User: The target is a DUF7344 domain-containing protein from Natrialbaceae: MTIHTDRLTNASDRRGRRGTDLPATFVDDSIPTAAVRRLLSNERRRAVVDALLETDEPLAIHQLVARLADAEHDATAVTSLHELRQRIHVSLCRTHLPLLENHRVVDYDPENGRVTPGARLSAVGSLLEVDLDGLE

The starting design is a 67-residue minibinder: SNPELIFDDILADFWVRVMKIRRRDGHITRRALRRLARRYRRRLEANPALRQYLDQFDEAVREVARE

Predicted structure:
Amino acid sequence: MTIHTDRLTNASDRRGRRGTDLPATFVDDSIPTAAVRRLLSNERRRAVVDALLETDEPLAIHQLVARLADAEHDATAVTSLHELRQRIHVSLCRTHLPLLENHRVVDYDPENGRVTPGARLSAVGSLLEVDLDGLE
Amino acid sequence: SNPELIFDDILADFWVRVMKIRRRDGHITRRALRRLARRYRRRLEANPALRQYLDQFDEAVREVARE
């Protein structure tokens, strides 16, 4: 079920506004809690979001792959680190980064191999502080 | 565990296999892709919880074929 956007505010104008109501002409950049929960149910998508929130800078895909592979390697003793990195790299490029970008959580540049914070990353970060396990 | 996570890893393994074949041979033939895809498709079919992902897998195979 897609939750329709229904809480629109715009407080960006200091010249003509003093805390009164704003026109509802602006696009809502909020993201439904249910969408965040589904988006971050995958450990690799969660780790990408965490890395971007932590560094607050653009990241190269190879940096993300290395970070994810190091975290996963101790849990998967049957896979070499090299093979794990390949699997993570293709999974990020083919599945997870496009999905995060479709939700505007990241901006993914496949030609240059870079990932930058998207318009909704900050909103996702705020919801993570609320403990998504309790929001079901 | 979570079926989406299991499917994610199966699909990643498929893409890695395609990449390894392309690296070895310079390309992947239609016959080789079909044989590889059949093997992975059978893994998905064998698990009822993963059957919901068959269309997504088939689209990934078509994506490889177009490249």

How does it sit on the target?

Model: Mostly through its first helix. There, binder E4, D9 and D13 form salt bridges with target R45, R44 and R87, respectively. Binder L5 rests against target N42, and D8 hydrogen-bonds to target N42, S91 and H96. Further along, binder A12 lies against target R87, W15 against target V90 and R94, and both V16 and M19 against target Q86 and V90. Target R94 also pairs with binder E63 in the third helix and E67 at the tail, while the binder's R22 puts another positive charge near it.

All structures and outcomes here come from computation, with nothing measured in an assay. Each round makes a swap in the parent sequence, meaning the best design so far.

User: Describe the change in predicted affinity resulting from W15V.

Model: Predicted affinity falls. The tryptophan lays a broad ring against target V90 and R94, and with valine the binder has no reliable placement. A short, branched side chain probably cannot cover the same surface.

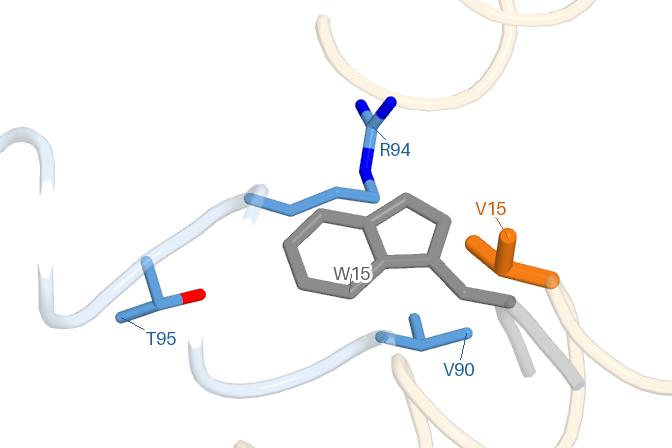
W15V beside target V90, R94 and T95, with the old side chain in gray, the new one in orange and target residues in blue. Here and below, any dashes link polar atoms that lie close in one sampled model; only those that persist from model to model count as bonds in the text.

User: D9W: good idea or bad idea for binding?

Model: Bad idea; predicted binding drops sharply. Binder D9 pairs with target R44, and tryptophan replaces that small acid with a large neutral ring. The modelled complex becomes uncertain, so lost charge and added bulk are both possible causes.

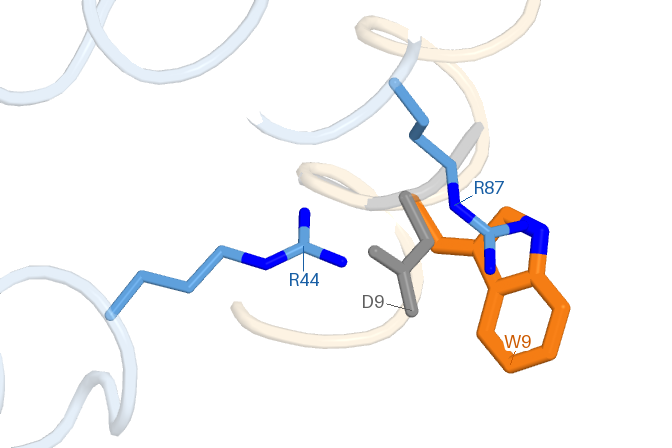
D9W laid onto the earlier design's pose, with target R44 and R87.

User: What's the binding verdict on E67D?

Model: Unfavorable: weaker predicted binding. The binder's terminal glutamate forms a salt bridge with target R94. Aspartate keeps the charge but is one carbon shorter, which suggests that reach matters, although this variant docks too uncertainly to show it.

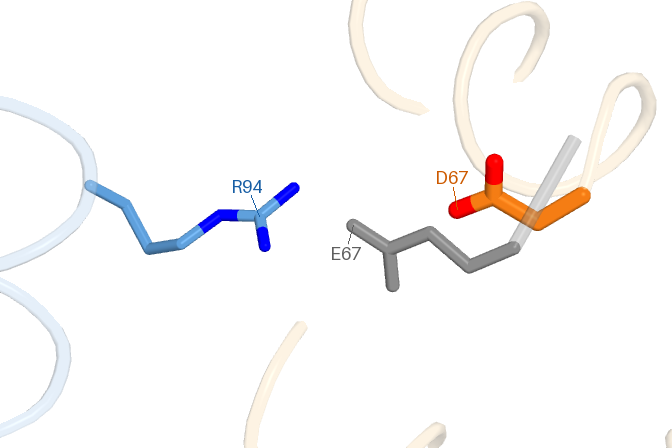
E67D shown with target R94.

User: How does predicted affinity change with D8Q?

Model: It falls steeply. Binder D8 hydrogen-bonds to target N42, S91 and H96, whereas the glutamine variant finds no dependable binding position. Glutamine can hydrogen-bond too, but it is longer and neutral, and this polar cluster may need a compact carboxylate.

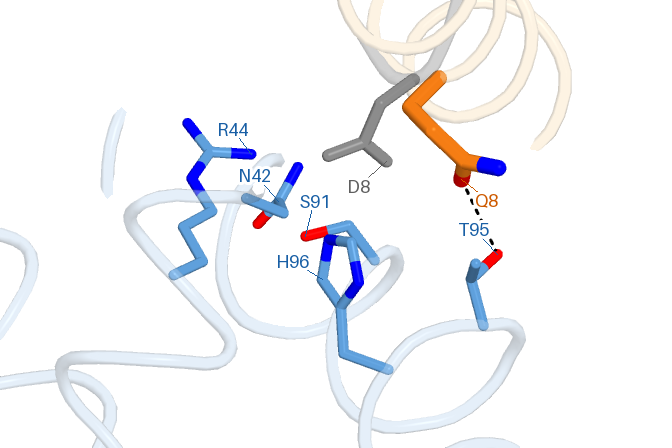
D8Q among target N42, R44, S91, T95 and H96.

User: Is D9Y a good idea or a bad one?

Model: A bad one, with a large drop in predicted binding. Tyrosine has no negative charge to continue the salt bridge with target R44, and no trustworthy arrangement emerges. As with tryptophan, an aromatic ring seems a poor substitute for the acid. The starting design remains the parent sequence.

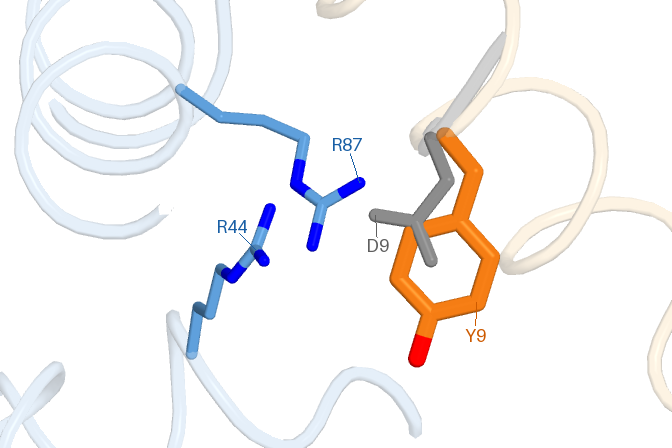
D9Y superimposed on the earlier design's pose, near target R44 and R87.

User: What's the verdict on V16I?

Model: Favorable: much stronger predicted binding. Valine in the binder's first helix touches target Q86 and V90, and isoleucine keeps both while also reaching R87. Its extra carbon plausibly fills space against the nonpolar stem of that arginine.

Elsewhere, binder E4 gains a hydrogen bond to target N42 and binder D9 settles against target R87. Binder D8 loses its bond to target S91, and binder M19 leaves target Q86. V16I joins the parent sequence.

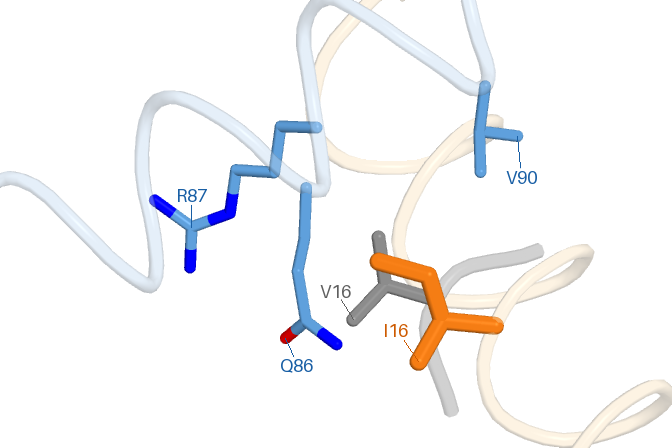
V16I with target Q86, R87 and V90.

User: Describe what D8F does to predicted affinity.

Model: It falls a long way. In the parent sequence, D8 hydrogen-bonds to target N42 and H96. The phenylalanine ring cannot replace those bonds, and the binder's position becomes unclear. A bulky hydrophobic group is probably ill suited to such polar surroundings.

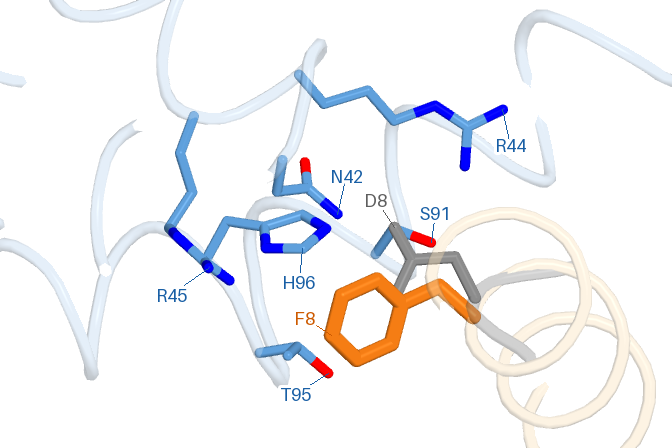
D8F laid onto the earlier design's pose, among target N42, R44, R45, S91, T95 and H96.

User: E4R: good or bad for binding?

Model: Bad; predicted binding is far weaker. Near the start of the first helix, binder E4 touches and hydrogen-bonds to target N42 and pairs with target R45. The arginine variant gives no convincing complex. A long, positive side chain beside target R45 could bring both repulsion and crowding.

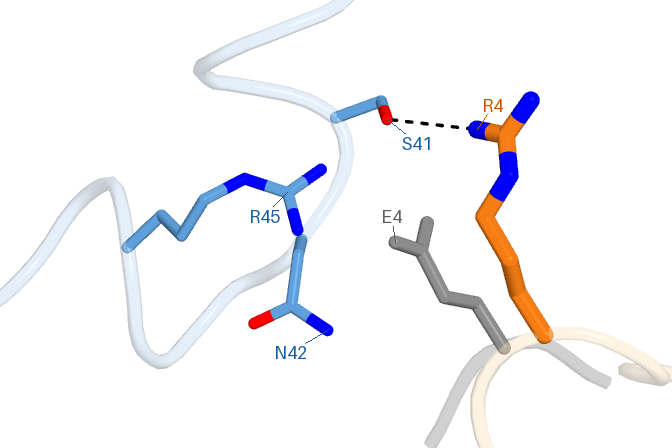
E4R next to target S41, N42 and R45.

User: What's the binding verdict on D13Q?

Model: Unfavorable: binding is predicted to weaken. Glutamine still lies against target R87, but the salt bridge made by binder D13 is gone. Touching this arginine apparently does not make up for losing the charge pairing.

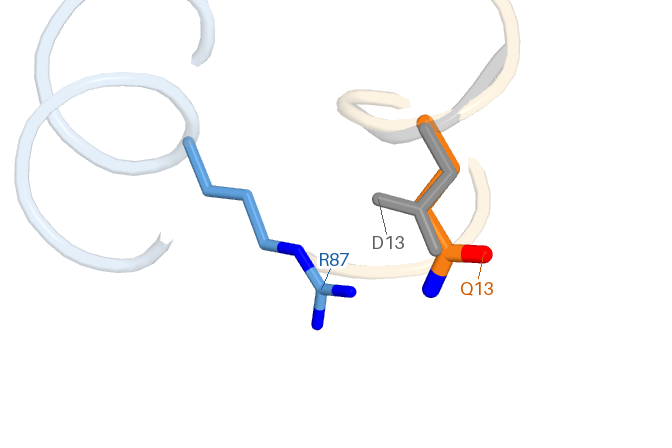
D13Q alongside target R87.

User: What happens to predicted affinity with D9E?

Model: It drops sharply. Binder D9 bridges to target R44 and leans on R87, while glutamate forms salt bridges with both, and binder D8 regains its bond to target S91. However, binder E4 loses its hydrogen bond and packing with target N42, and binder A12 comes away from target R87. The longer acid may disturb how the helix sits, so an added salt bridge need not mean a better interface.

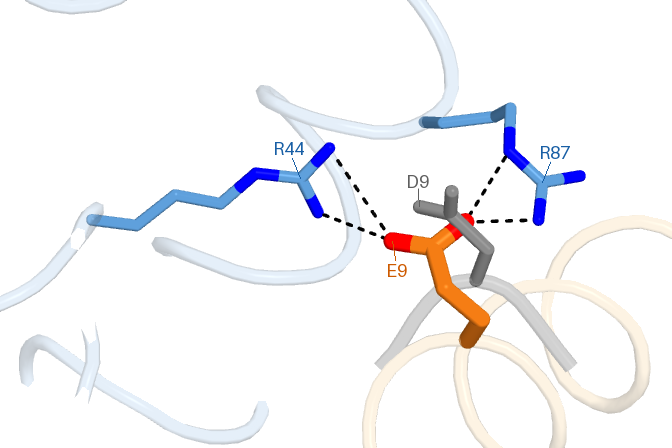
D9E with target R44 and R87.

User: Is E4S a good idea or a bad idea?

Model: Good idea; predicted affinity rises. Serine keeps the hydrogen bond to target N42, though it gives up glutamate's packing there and the salt bridge with target R45. Meanwhile, binder D8 gains a salt bridge with target R44. A small polar residue may let this end of the helix settle more comfortably. The parent sequence now carries E4S and V16I.

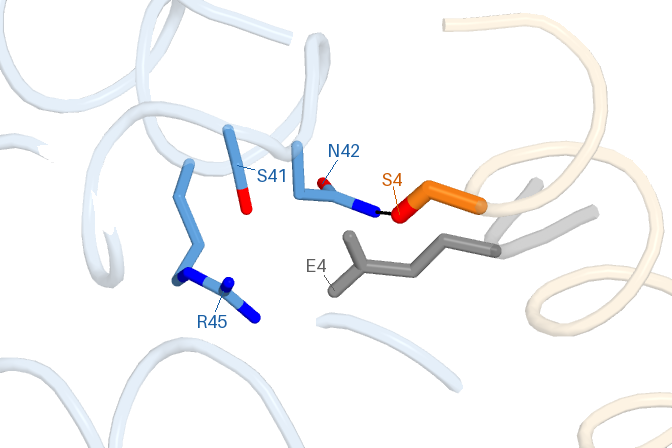
E4S near target S41, N42 and R45.

User: What's the verdict on E67D in this parent sequence?

Model: Unfavorable again: weaker predicted binding. Binder E67 forms a salt bridge with target R94, whereas aspartate only grazes it. This supports the earlier inference that the tail needs glutamate's length to deliver its charge.

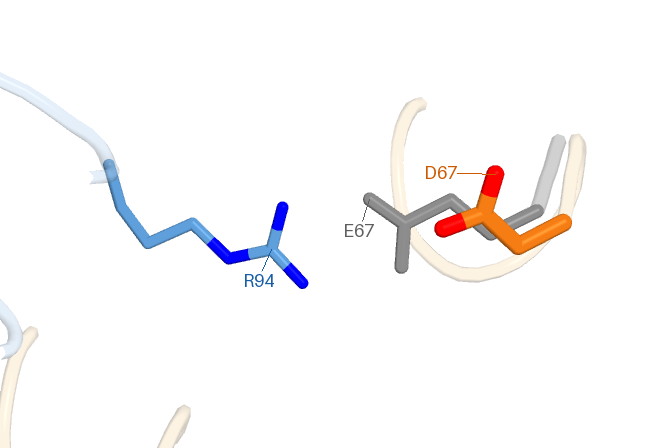
E67D in relation to target R94.

User: And how does predicted affinity respond to D9E now?

Model: It falls steeply again. Glutamate bridges to target R44 and R87, where aspartate bridges to the first and rests against the second. This time the loss elsewhere is the contact between binder L5 and target R44. The contacts alone do not explain so large a drop, but both rounds point to a preference for the shorter acid.

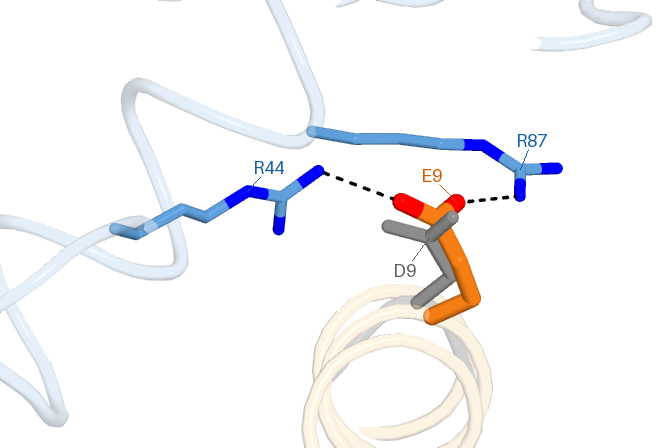
D9E beside target R44 and R87.

User: E67F: good idea or bad idea?

Model: Bad idea; predicted binding drops heavily. The salt bridge with target R94 disappears, and phenylalanine finds no lasting contact with the target. Binder I16 also loses touch with target V90, suggesting that the tail's charge pair helps hold the neighboring packing in place.

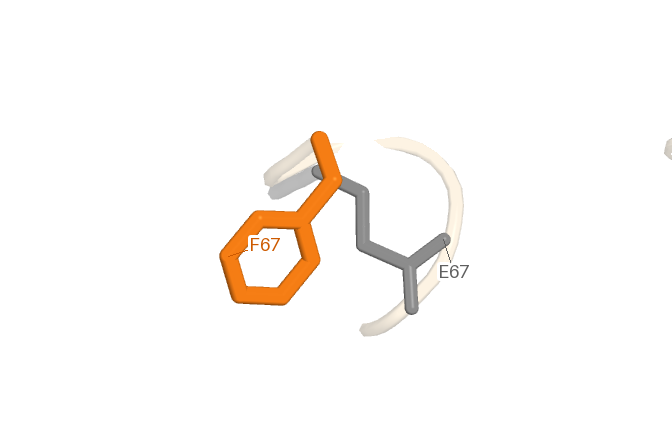
E67F with the old binder laid onto the new pose and no target residue close enough to draw.

User: What's the binding verdict on I16K?

Model: Unfavorable: far weaker predicted binding. Binder I16 fits against target Q86, R87 and V90, but lysine retains only V90, and the binder shifts on the target. Lysine lacks isoleucine's branched, nonpolar shape, and its charge is probably unwelcome near target R87.

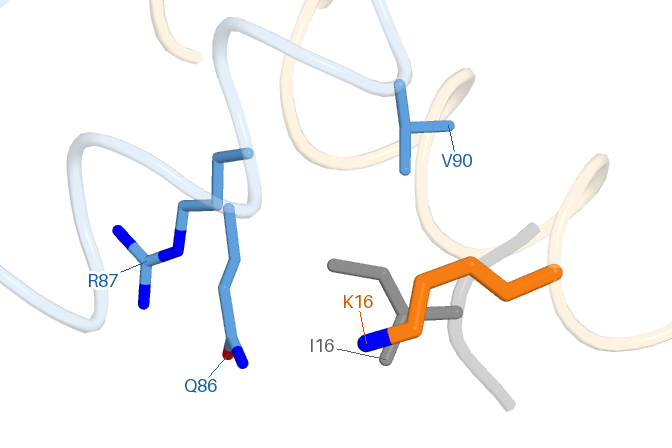
I16K with target Q86, R87 and V90.

User: Describe the change in predicted affinity from S4Y.

Model: It falls by a wide margin. Binder S4 hydrogen-bonds to target N42, while tyrosine makes only glancing contact with target N42 and R45. Both side chains carry a hydroxyl, but tyrosine holds it beyond a rigid ring, likely too far out to make the same bond.

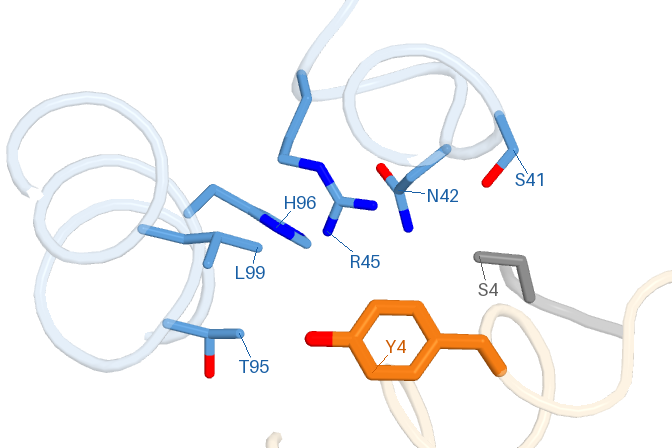
S4Y among target S41, N42, R45, T95, H96 and L99.

User: Is D8S good or bad for binding?

Model: Bad, with a large predicted loss. Binder D8 now hydrogen-bonds to target N42 and H96 and pairs with target R44, and with serine the binder cannot be placed with any certainty. Since glutamine and phenylalanine also fare poorly, this site seems to need aspartate's combination of size and charge.

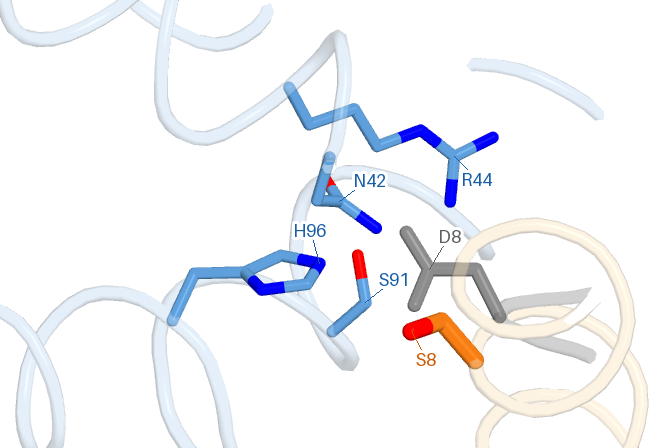
D8S with target N42, R44, S91 and H96.

User: What's the verdict on W15Y?

Model: Favorable: stronger predicted binding. In the parent sequence, W15 lies against target V90, R94 and T95. Tyrosine keeps V90 and R94 and lets go of T95, so the contacts do not explain the gain. Taken with the valine result, it suggests that an aromatic face is useful here and that the smaller ring fits better. W15Y is carried forward.

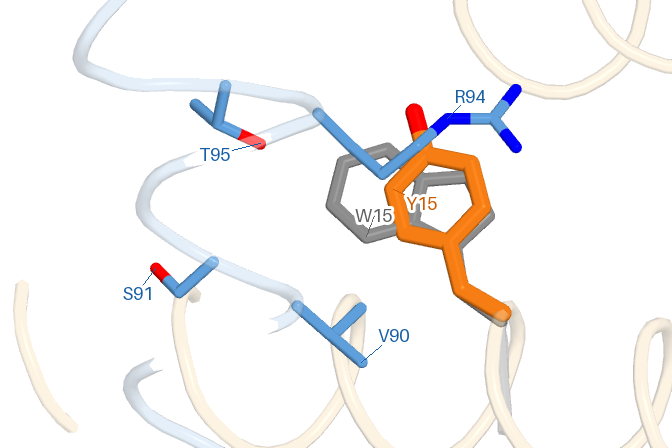
W15Y beside target V90, S91, R94 and T95.

User: How does S4L change predicted affinity?

Model: Predicted affinity falls. Leucine rests against target N42 but cannot make serine's hydrogen bond, and binder D8 loses its salt bridge with target R44. That bridge appears when serine comes in and goes when leucine replaces it, hinting that binder position 4 influences its neighbor a helical turn away. The parent sequence keeps S4.

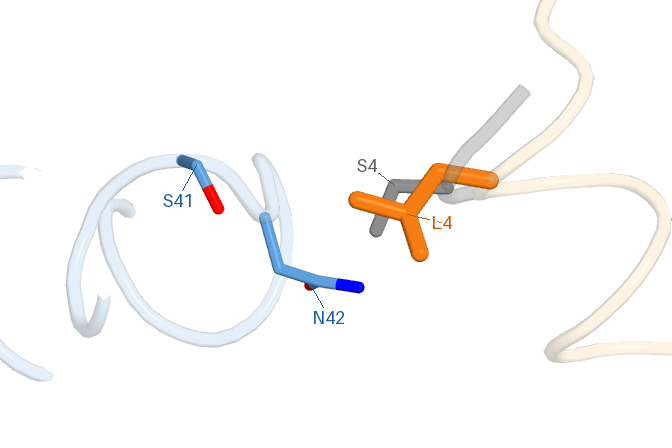
S4L next to target S41 and N42.

User: Which design comes out best overall?

Model: The one combining E4S, W15Y and V16I: SNPSLIFDDILADFYIRVMKIRRRDGHITRRALRRLARRYRRRLEANPALRQYLDQFDEAVREVARE

It is predicted to bind far better than the starting design, and its interface is modelled with confidence. The first helix supplies most of the contacts, with a backbone hydrogen bond from binder S1 to target S41 just before it. Binder R22 still sits near the like charge of target R94, and no round tests whether that matters.

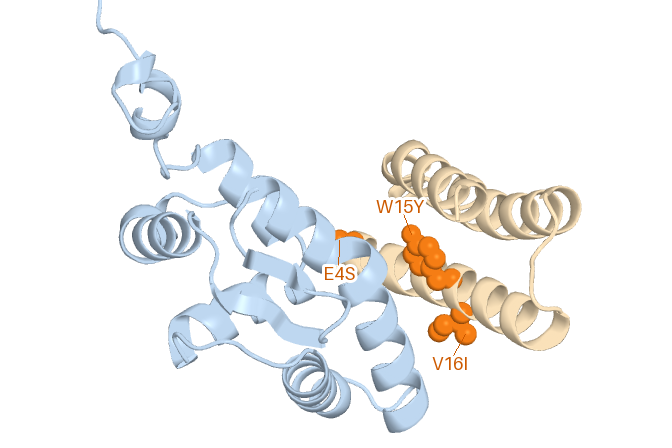
The whole final complex, with the target in pale blue, the binder in pale orange and the side chains changed by E4S, W15Y and V16I as orange spheres.

User: What does this target want from a binder?

Model: The predictions favor well-placed acids facing its arginines, with snug packing around target V90. Binder positions 8 and 9 do best as aspartate, the first engaging target N42, R44 and H96, the second target R44 and R87. An acid is also preferred at binder position 13, facing target R87. At position 67, the longer glutamate is favored for reaching target R94, alongside binder E63, which is not varied.

For packing, the predictions favor isoleucine at binder position 16, against target Q86, R87 and V90, and an aromatic ring at 15, with tyrosine ahead of tryptophan. Binder position 4 does best with a small hydrogen-bonding serine beside target N42.

They argue against positive charge at binder positions 4 and 16, bulky replacements for S4, a small aliphatic residue at 15, and neutral residues at 8, 9, 13 or 67. Even exchanging one acid for the other carries a predicted cost, whether it lengthens D9 or shortens E67.